A tryptophan on a strand of the target lies among aspartates, other aromatic rings and a pair of basic loop residues. This site belongs to the ribosomal protein S18 acetylase RimI from Butyrivibrio, and the binder is a 120-residue nanobody. Every structure and outcome here is computed, with no laboratory measurement behind it.

Target sequence: MYYRLATIEDLTEICNMIEAAKQLMSEQGIEQWDDVYPVYEDFFEDIKKETMYVVLKDGQLAAIYVISEECDGEYLKCKWENKKPCIIHRFCVSPSFQNNGIGKAVLNHIEAQLTEAGYDSVRLDVFTQNPYALRLYEKNGYVKRGFADWRKGRFLLMEKKLDKSADSIFLTEANENYTDELQKFKEEVLQADKDNDDQFAGCMGLRDCSTAKEWIDTL

Starting nanobody: EVQLLESGGGEVQPGGSLRLSCAASGFTLSDYIMSWYRQAPGKQREWVSVINTKGSTNYAESVKGRFTISRDNAKNTLYLQMSSLRAEDTAVYYCARYSPRGGHLTVDSWGQGTLVTVKP

Predicted structure:
């Protein structure tokens, strides 16, 4: 997968992907996003601020995300354990790429990107009526720190501590003799994580409505 | 200074109608996403309706089909047309302006509120 900053030329494709995501979420009873938010103007501002990224797989838009230090005021009410956060916003995997482990892979990439940039933690919010996003973050070490009640309902405010990447630490401390062993260990860890991340397709993380309903019933 | 002033509340019988107004000053209303909230006695404030800068609207499920949000940009005024009113619609209604920051529509300015009472 290829990761880069979004540009103005990406806007049409981003809007089309988000409209498809909104439609699928509505069919699944997840009323997180609507015709009011997020819209074109939100993505334009994200691009202008150089905070939005696109993820390409085989030349096709597979996901978007926004990272920034900006957050809603409700974040200030939580007792966070870490002091140098970055916030993930508007994380969405294309409905066309659901059930391919894209959500976990992109999340891991973002965490590595933010670790390299010197952040000690990630903060985000997740809609309590989105079981797929909840599962993704919980399985990937995000911890509830509080909640906010916004117009769509309750969101959990979550945090994950970032340590220096195991890959970065290994490459810095290890010599050439250890490189093959570290790469094998890394691949084994990524394969195990892939086996656990089968239901997330962006903000919706879903294949169809019957699958979503079955997941809700098992929580 | 940003100000939001609601009016048009009052007592009404079940099935009746009211139109709430929110006069905005200190900013151009059409540049912001605007909303109505309400707070019933003993309950938390809850979202009712929203209109974005392009005129797209949405409603809480409990009011859908009965309430209509609109605005008059020339008067810098937001409206909520309420019809088919029920006892559970009794609340103080608040006009709200959303902040353009963050990943959610969050309120940065509230009006004083106007009381709507639906009598049995």
């Amino acid at each position: 997968m290829y990761y880069r900053l979004a540009t103005i030329e990406d806007l049409t494709e981003i809007c089309n992907m988000i409209e498809a995501a909104k439609q699928l979420m509505s069919e699944q009873g997840i009323e997180q996003w609507d015709d009011v938010y997020p819209v074109y103007e939100d993505f334009f501002e994200d691009i202008k601020k150089e905070t939005m990224y696109v993820v390409l797989k085989d030349g096709q838009l597979a996901a978007i995300y926004v990272i920034s230090e900006e957050c809603d005021g409700e974040y200030l009410k939580c007792k966070w354990e870490n002091k140098k956060p970055c916030i993930i916003h508007r994380f969405c995997v294309s409905p066309s790429f659901q059930n391919n482990g894209i959500g976990k892979a992109v999340l891991n990439h973002i965490e590595a990107q933010l670790t390299e940039a010197g952040y000690d933690s990630v903060r985000l919010d997740v809609f309590t009526q989105n079981p797929y996003a909840l599962r993704l973050y919980e399985k990937n070490g995000y911890v509830k720190r509080g909640f906010a009640d916004w117009r769509k309902g309750r969101f959990l405010l979550m945090e994950k501590k970032l340590d220096k990447s195991a890959d970065s630490i290994f490459l810095t401390e290890a010599n050439e003799n250890y490189t093959d062993e570290l790469q094998k260990f890394k691949e084994e860890v990524l394969q195990a994580d892939k086996d656990n991340d089968d239901q997330f397709a962006g903000c919706m993380g879903l294949r169809d409505c019957s699958t979503a309903k079955e997941w809700i019933d098992t929580l | 200074e940003v100000q939001l002033l609601e009016s048009g509340g009052g007592e009404v019988q079940p099935g009746g109608s009211l139109r709430l107004s929110c006069a905005a000053s200190g900013f151009t209303l059409s540049d912001y996403i605007m909303s109505w909230y309400r707070q019933a006695p003993g309950k938390q404030r809850e979202w009712v309706s929203v209109i974005n800068t392009k005129g797209s609207t949405n409603y809480a499920e409990s009011v859908k089909g009965r309430f209509t949000i609109s605005r008059d940009n020339a008067k810098n005024t937001l409206y909520l047309q309420m019809s088919s009113l029920r006892a559970e619609d009794t609340a103080v209604y608040y006009c709200a302006r959303y902040s353009p920051r963050g990943g959610h529509l969050t309120v940065d300015s509230w009006g004083q509120g106007t009381l709507v009472t639906v009598k049995p």

Numbering runs sequentially along each chain and follows no antibody scheme. Each mutant is made from, and compared with, the best design so far, called the incumbent.

## Mutant 1: K54R

The predicted outcome of K54R is improved engagement of the target. In CDR2, the lysine packs against target E41 and forms a salt bridge with it. Arginine keeps both interactions and also reaches target V39, so its broader guanidinium group probably adds contact surface while preserving the charge pair. K54R is carried forward.

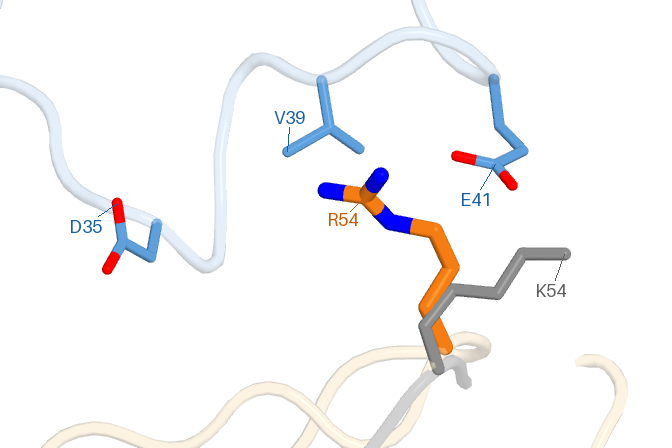
K54R is shown with the old side chain in gray, the new one in orange, and target D35, V39 and E41 in blue. These views use one predicted model apiece and draw its polar contacts as dashes; some don't hold up in repeat predictions, and the text doesn't count them.

## Mutant 2: T106I

With T106I, predicted affinity falls far below the incumbent's. The CDR3 threonine rests against target D72 and W150, whereas the mutant cannot be placed reliably on the target. Isoleucine gives up a hydroxyl and adds bulk, but there are no dependable new contacts to explain the loss. Threonine stays.

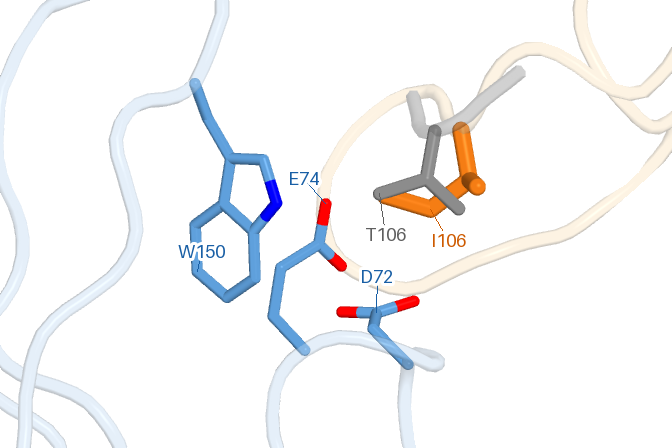
T106I is shown with target D72, E74 and W150.

## Mutant 3: S99T

S99T is probably a neutral change, according to the prediction. Neither side chain at this CDR3 position holds a lasting contact with the target. Binder T106 loses its packing against target D72 and W150, at no apparent net cost. The change is not kept.

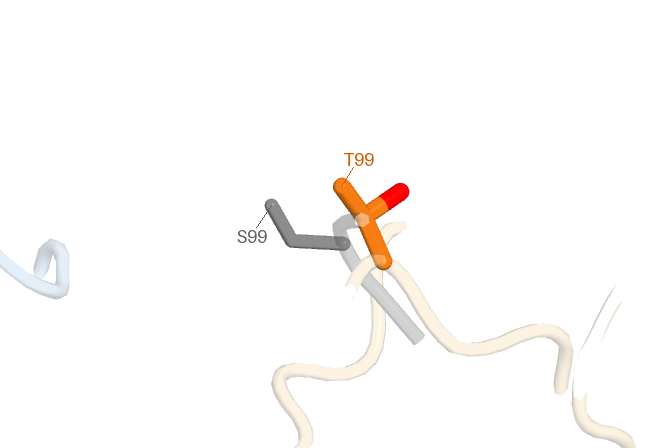
S99T is shown, with no target residue near enough to draw.

## Mutant 4: H104K

The computation places H104K far below the incumbent. This CDR3 histidine hydrogen-bonds to target D125 and nestles against D125, W150 and F155. With lysine, no trustworthy arrangement of the complex emerges. A flexible charged chain may be a poor substitute for a flat ring between aromatic neighbors, and histidine is retained.

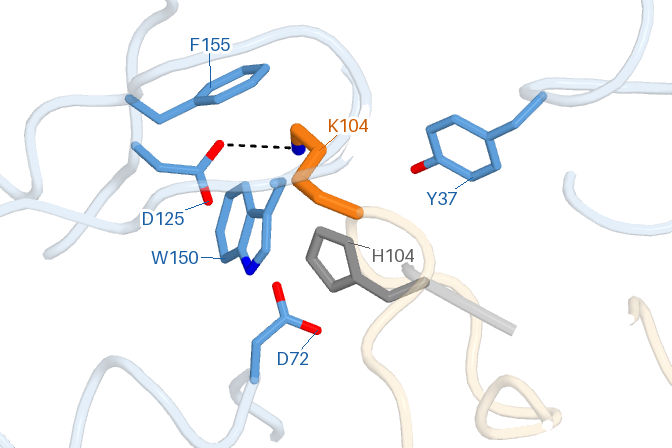
H104K is shown with target Y37, D72, D125, W150 and F155.

## Mutant 5: I33A

I33A leaves modelled binding about where it was. The CDR1 isoleucine only grazes target V36, and alanine makes no consistent contact. Removing three carbons with so little effect suggests that this side chain contributes little to the interface. The incumbent stands.

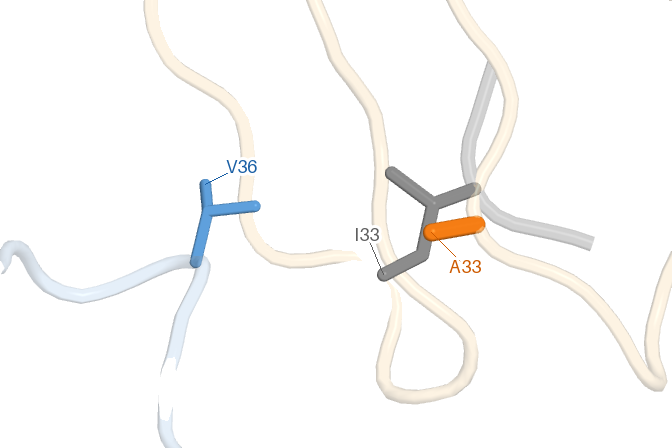
I33A is shown with target V36.

## Mutant 6: R101W

The expected result of R101W is a loss of binding. In the incumbent, this CDR3 arginine brushes target K49 and E70, while tryptophan retains only the faint contact with K49. Removing a positive charge near the E70 carboxylate may be the cost, although such light contacts are thin evidence. Arginine stays.

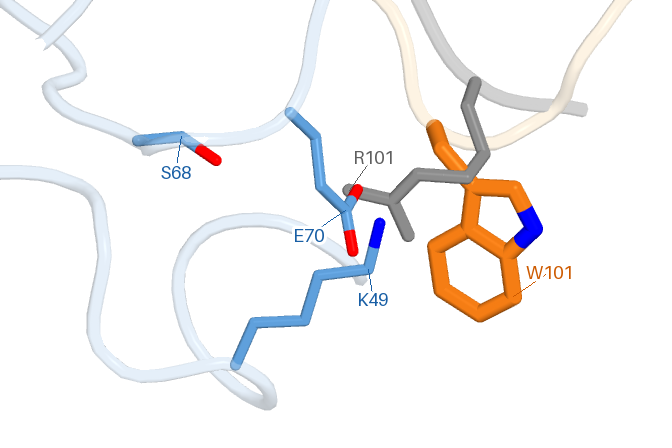
R101W is shown with target K49, S68 and E70.

## Mutant 7: H104Y

For H104Y, computed affinity drops steeply. The histidine's hydrogen bond to target D125 and its packing with D125, W150 and F155 give way to a complex with no reliable geometry. Aromatic character alone seems insufficient: tyrosine is longer and holds its polar group in a different place. The change is discarded.

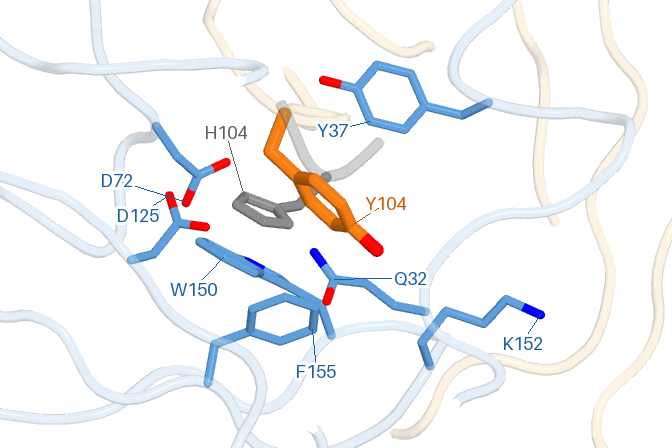
H104Y is shown with target Q32, Y37, D72, D125, W150, K152 and F155.

## Mutant 8: Y98T

Y98T is predicted to make a better binder. The CDR3 tyrosine has only a glancing contact with target R151, and threonine has no persistent target partner. Elsewhere, binder S56 gains packing against target V36, while binder V50 and T106 lose theirs against target R151 and W150, respectively.

These contacts do not readily explain the gain, though a smaller residue may let the loop settle differently. The incumbent becomes K54R+Y98T.

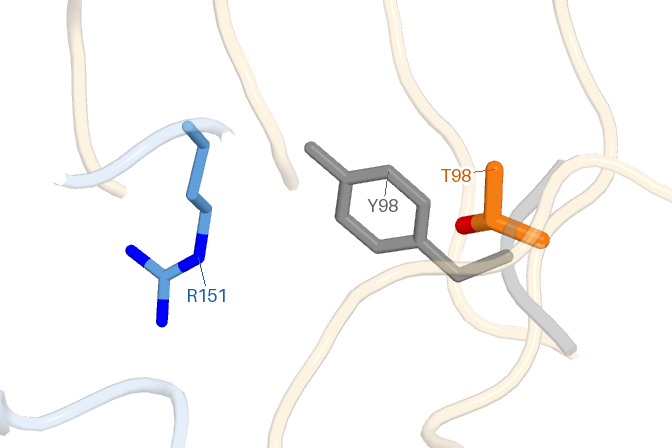
Y98T is shown with target R151.

## Mutant 9: D31T

The prediction puts D31T level with the incumbent. Neither aspartate nor threonine engages the target steadily from this CDR1 position, which probably explains why removing the charge matters so little. The change is not kept.

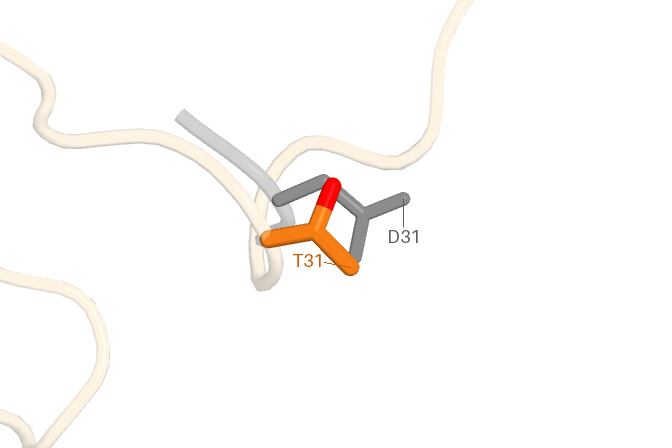
D31T is shown, with no target residue close enough to appear.

## Mutant 10: P100K

P100K pushes predicted binding neither up nor down. The CDR3 proline lies against target Y37, and lysine preserves that contact while adding a salt bridge to target D42. Meanwhile, binder S56 loses its packing with target V36. That loss, or the cost of desolvating charges and freeing the backbone, may offset the new bridge. Proline stays.

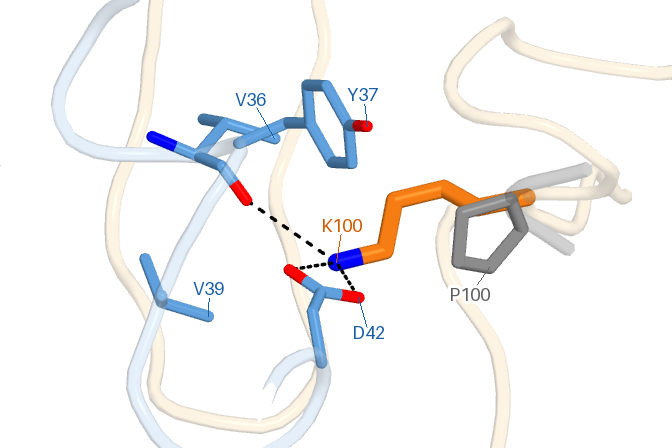
P100K is shown with target V36, Y37, V39 and D42.

## Mutant 11: H104K

The computed outcome of H104K, now on the K54R+Y98T background, is weaker engagement. This time the contacts can be read: lysine forms a salt bridge with target D125, packs against D72, D125 and W150, and hydrogen-bonds through its backbone to target Y37. The histidine's contact with target F155 is missing. Even a matched charge apparently cannot make up for the fit of the ring, and histidine is kept.

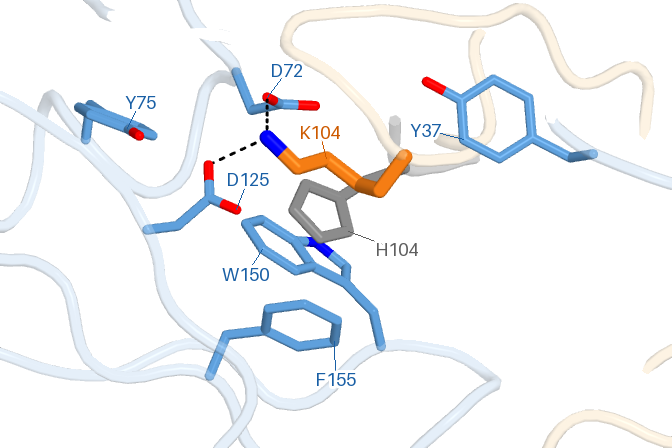
H104K is shown with target Y37, D72, Y75, D125, W150 and F155.

## Mutant 12: T106I

For T106I on the K54R+Y98T background, predicted affinity rises. Threonine here hydrogen-bonds to target D72 but no longer packs against W150. Isoleucine lies against both, plausibly because its larger nonpolar surface suits the tryptophan ring. The gain comes despite the loss of a backbone hydrogen bond from binder G103 to target Y37.

The same change fares very badly in mutant 2, and the two backgrounds differ only by Y98T. This suggests that position 98 influences what the loop can accommodate at 106. The incumbent becomes K54R+Y98T+T106I.

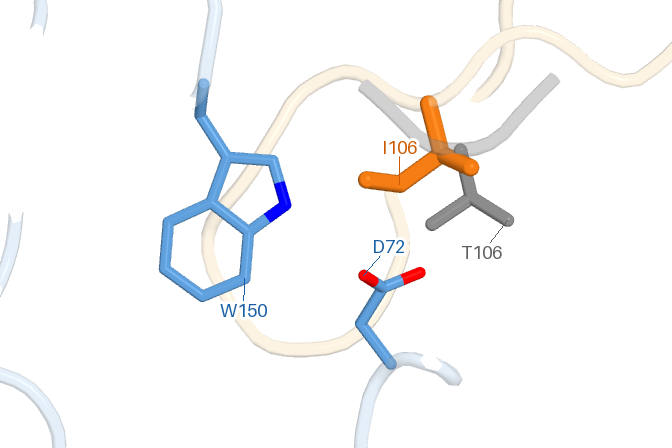
T106I is shown with target D72 and W150.

## Mutant 13: H104L

Modelling ranks H104L far beneath the incumbent. Histidine still bonds to target D125 and lies against W150 and F155, while the leucine mutant finds no convincing placement. Leucine offers neither a flat ring nor a side-chain hydrogen bond. Together with lysine and tyrosine, it implies that this pocket needs compact shape and polarity at once. Histidine stays.

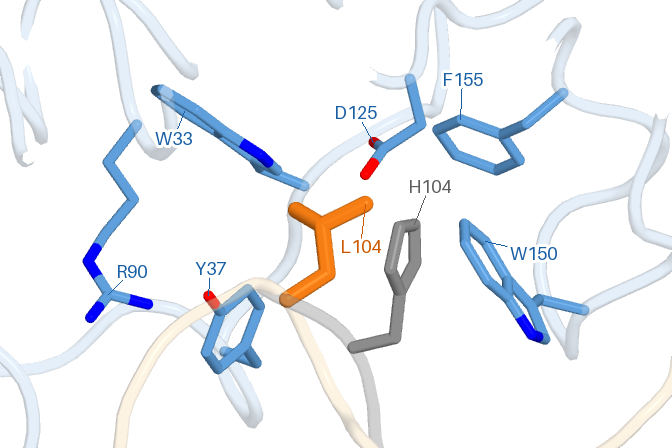
H104L is shown with target W33, Y37, R90, D125, W150 and F155.

## Mutant 14: I106R

I106R drives expected binding sharply downward. Isoleucine's packing against target D72 and W150 shrinks to a marginal contact with D72, and no salt bridge forms despite the opposite charges. Binder P100 also loses its packing with target Y37, and binder R101 its hydrogen bond to the backbone of target C71. The long, charged side chain appears to unsettle the wider loop, and isoleucine is retained.

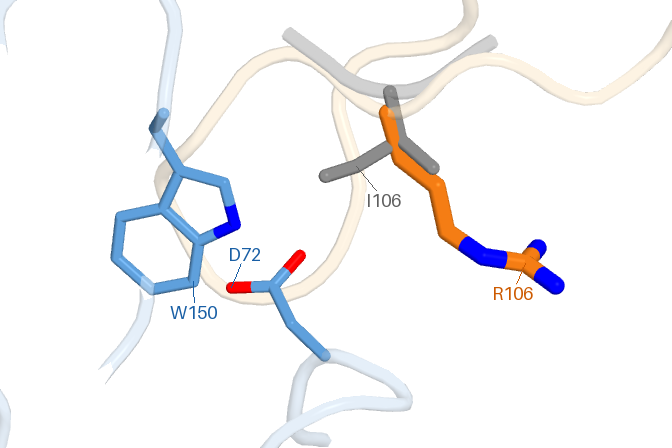
I106R is shown with target D72 and W150.

## Mutant 15: G102N

The predicted outcome of G102N is essentially unchanged engagement. Asparagine keeps the CDR3 glycine's backbone hydrogen bond to target H89, adds packing against target E70, C71 and H89, and bonds to the C71 backbone. Binder R101 loses its own bond to that backbone, so the new interactions may partly replace an old one. Glycine stays.

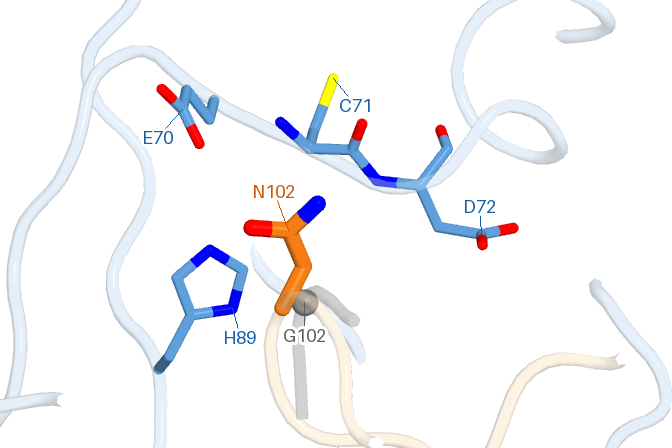
G102N is shown with target E70, C71, D72 and H89.

## Mutant 16: G103A

With G103A, modelled affinity falls a long way. At this CDR3 position, both residues only skim target Y37, H89 and R90. The visible difference is next door, where the backbone of binder G102 trades its hydrogen bond to target H89 for bonds to Y37 and R90. The added methyl may force the loop out of a shape that glycine permits. The change is discarded.

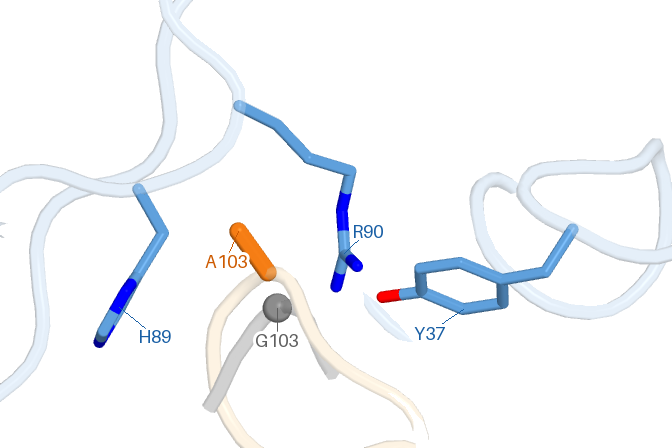
G103A is shown with target Y37, H89 and R90.

## Mutant 17: T57I

T57I is computed to be roughly neutral. Threonine and isoleucine each make slight contact with target V36 from CDR2, so the extra nonpolar surface seems to go unused. Binder R101 gains packing against target D72 without evident benefit. The incumbent stands.

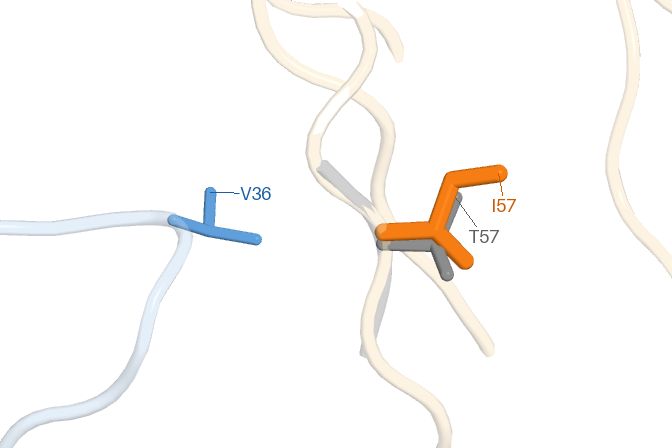
T57I is shown with target V36.

## Mutant 18: N58D

The prediction places N58D below the incumbent. The CDR2 asparagine hydrogen-bonds to target D34 and packs against it. Aspartate gains salt bridges with target R151 and K152, and binder S56 gains a hydrogen bond to the backbone of target D35. However, the new carboxylate sits close to that of D34, and replacing a hydrogen bond with repulsion probably outweighs those gains. Asparagine stays.

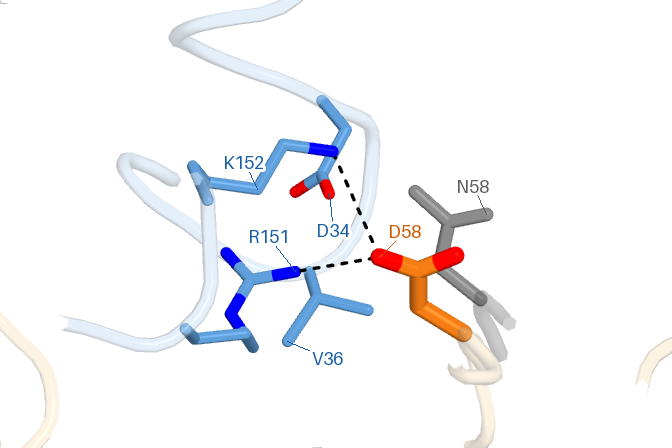
N58D is shown with target D34, V36, R151 and K152.

## What the target favors

The best design overall is K54R+Y98T+T106I. It has a confidently modelled interface and is predicted to bind far better than the starting nanobody.

Final nanobody: EVQLLESGGGEVQPGGSLRLSCAASGFTLSDYIMSWYRQAPGKQREWVSVINTRGSTNYAESVKGRFTISRDNAKNTLYLQMSSLRAEDTAVYYCARTSPRGGHLIVDSWGQGTLVTVKP

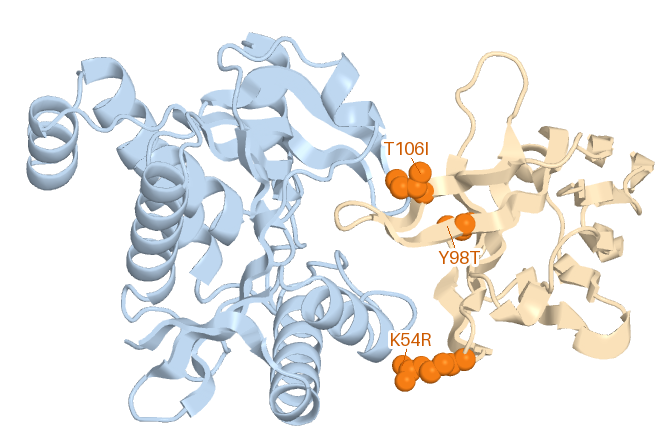
The whole final complex is shown with the target in pale blue, the binder in pale orange, and the side chains that differ from the start as orange spheres.

The predictions favor a CDR3 built around binder H104, whose small polar ring meets target D125, W150 and F155, with glycine before it at 103. Binder L105 covers target Y37 and R151, and framework W47 also meets R151, though neither position is varied. Isoleucine at 106 is favored against target W150 once binder position 98 is threonine, and arginine is preferred to tryptophan at 101.

In CDR2, the predictions favor arginine at 54 facing target E41 and a neutral hydrogen-bonding amide at 58 facing target D34. Binder positions 31, 33, 57, 99, 100 and 102 each tolerate the one change tried, without benefit even where contacts are added. The changes to avoid, on these predictions, are replacing the histidine at 104, adding a side chain at 103, putting a long charged residue at 106, and placing a negative charge beside target D34.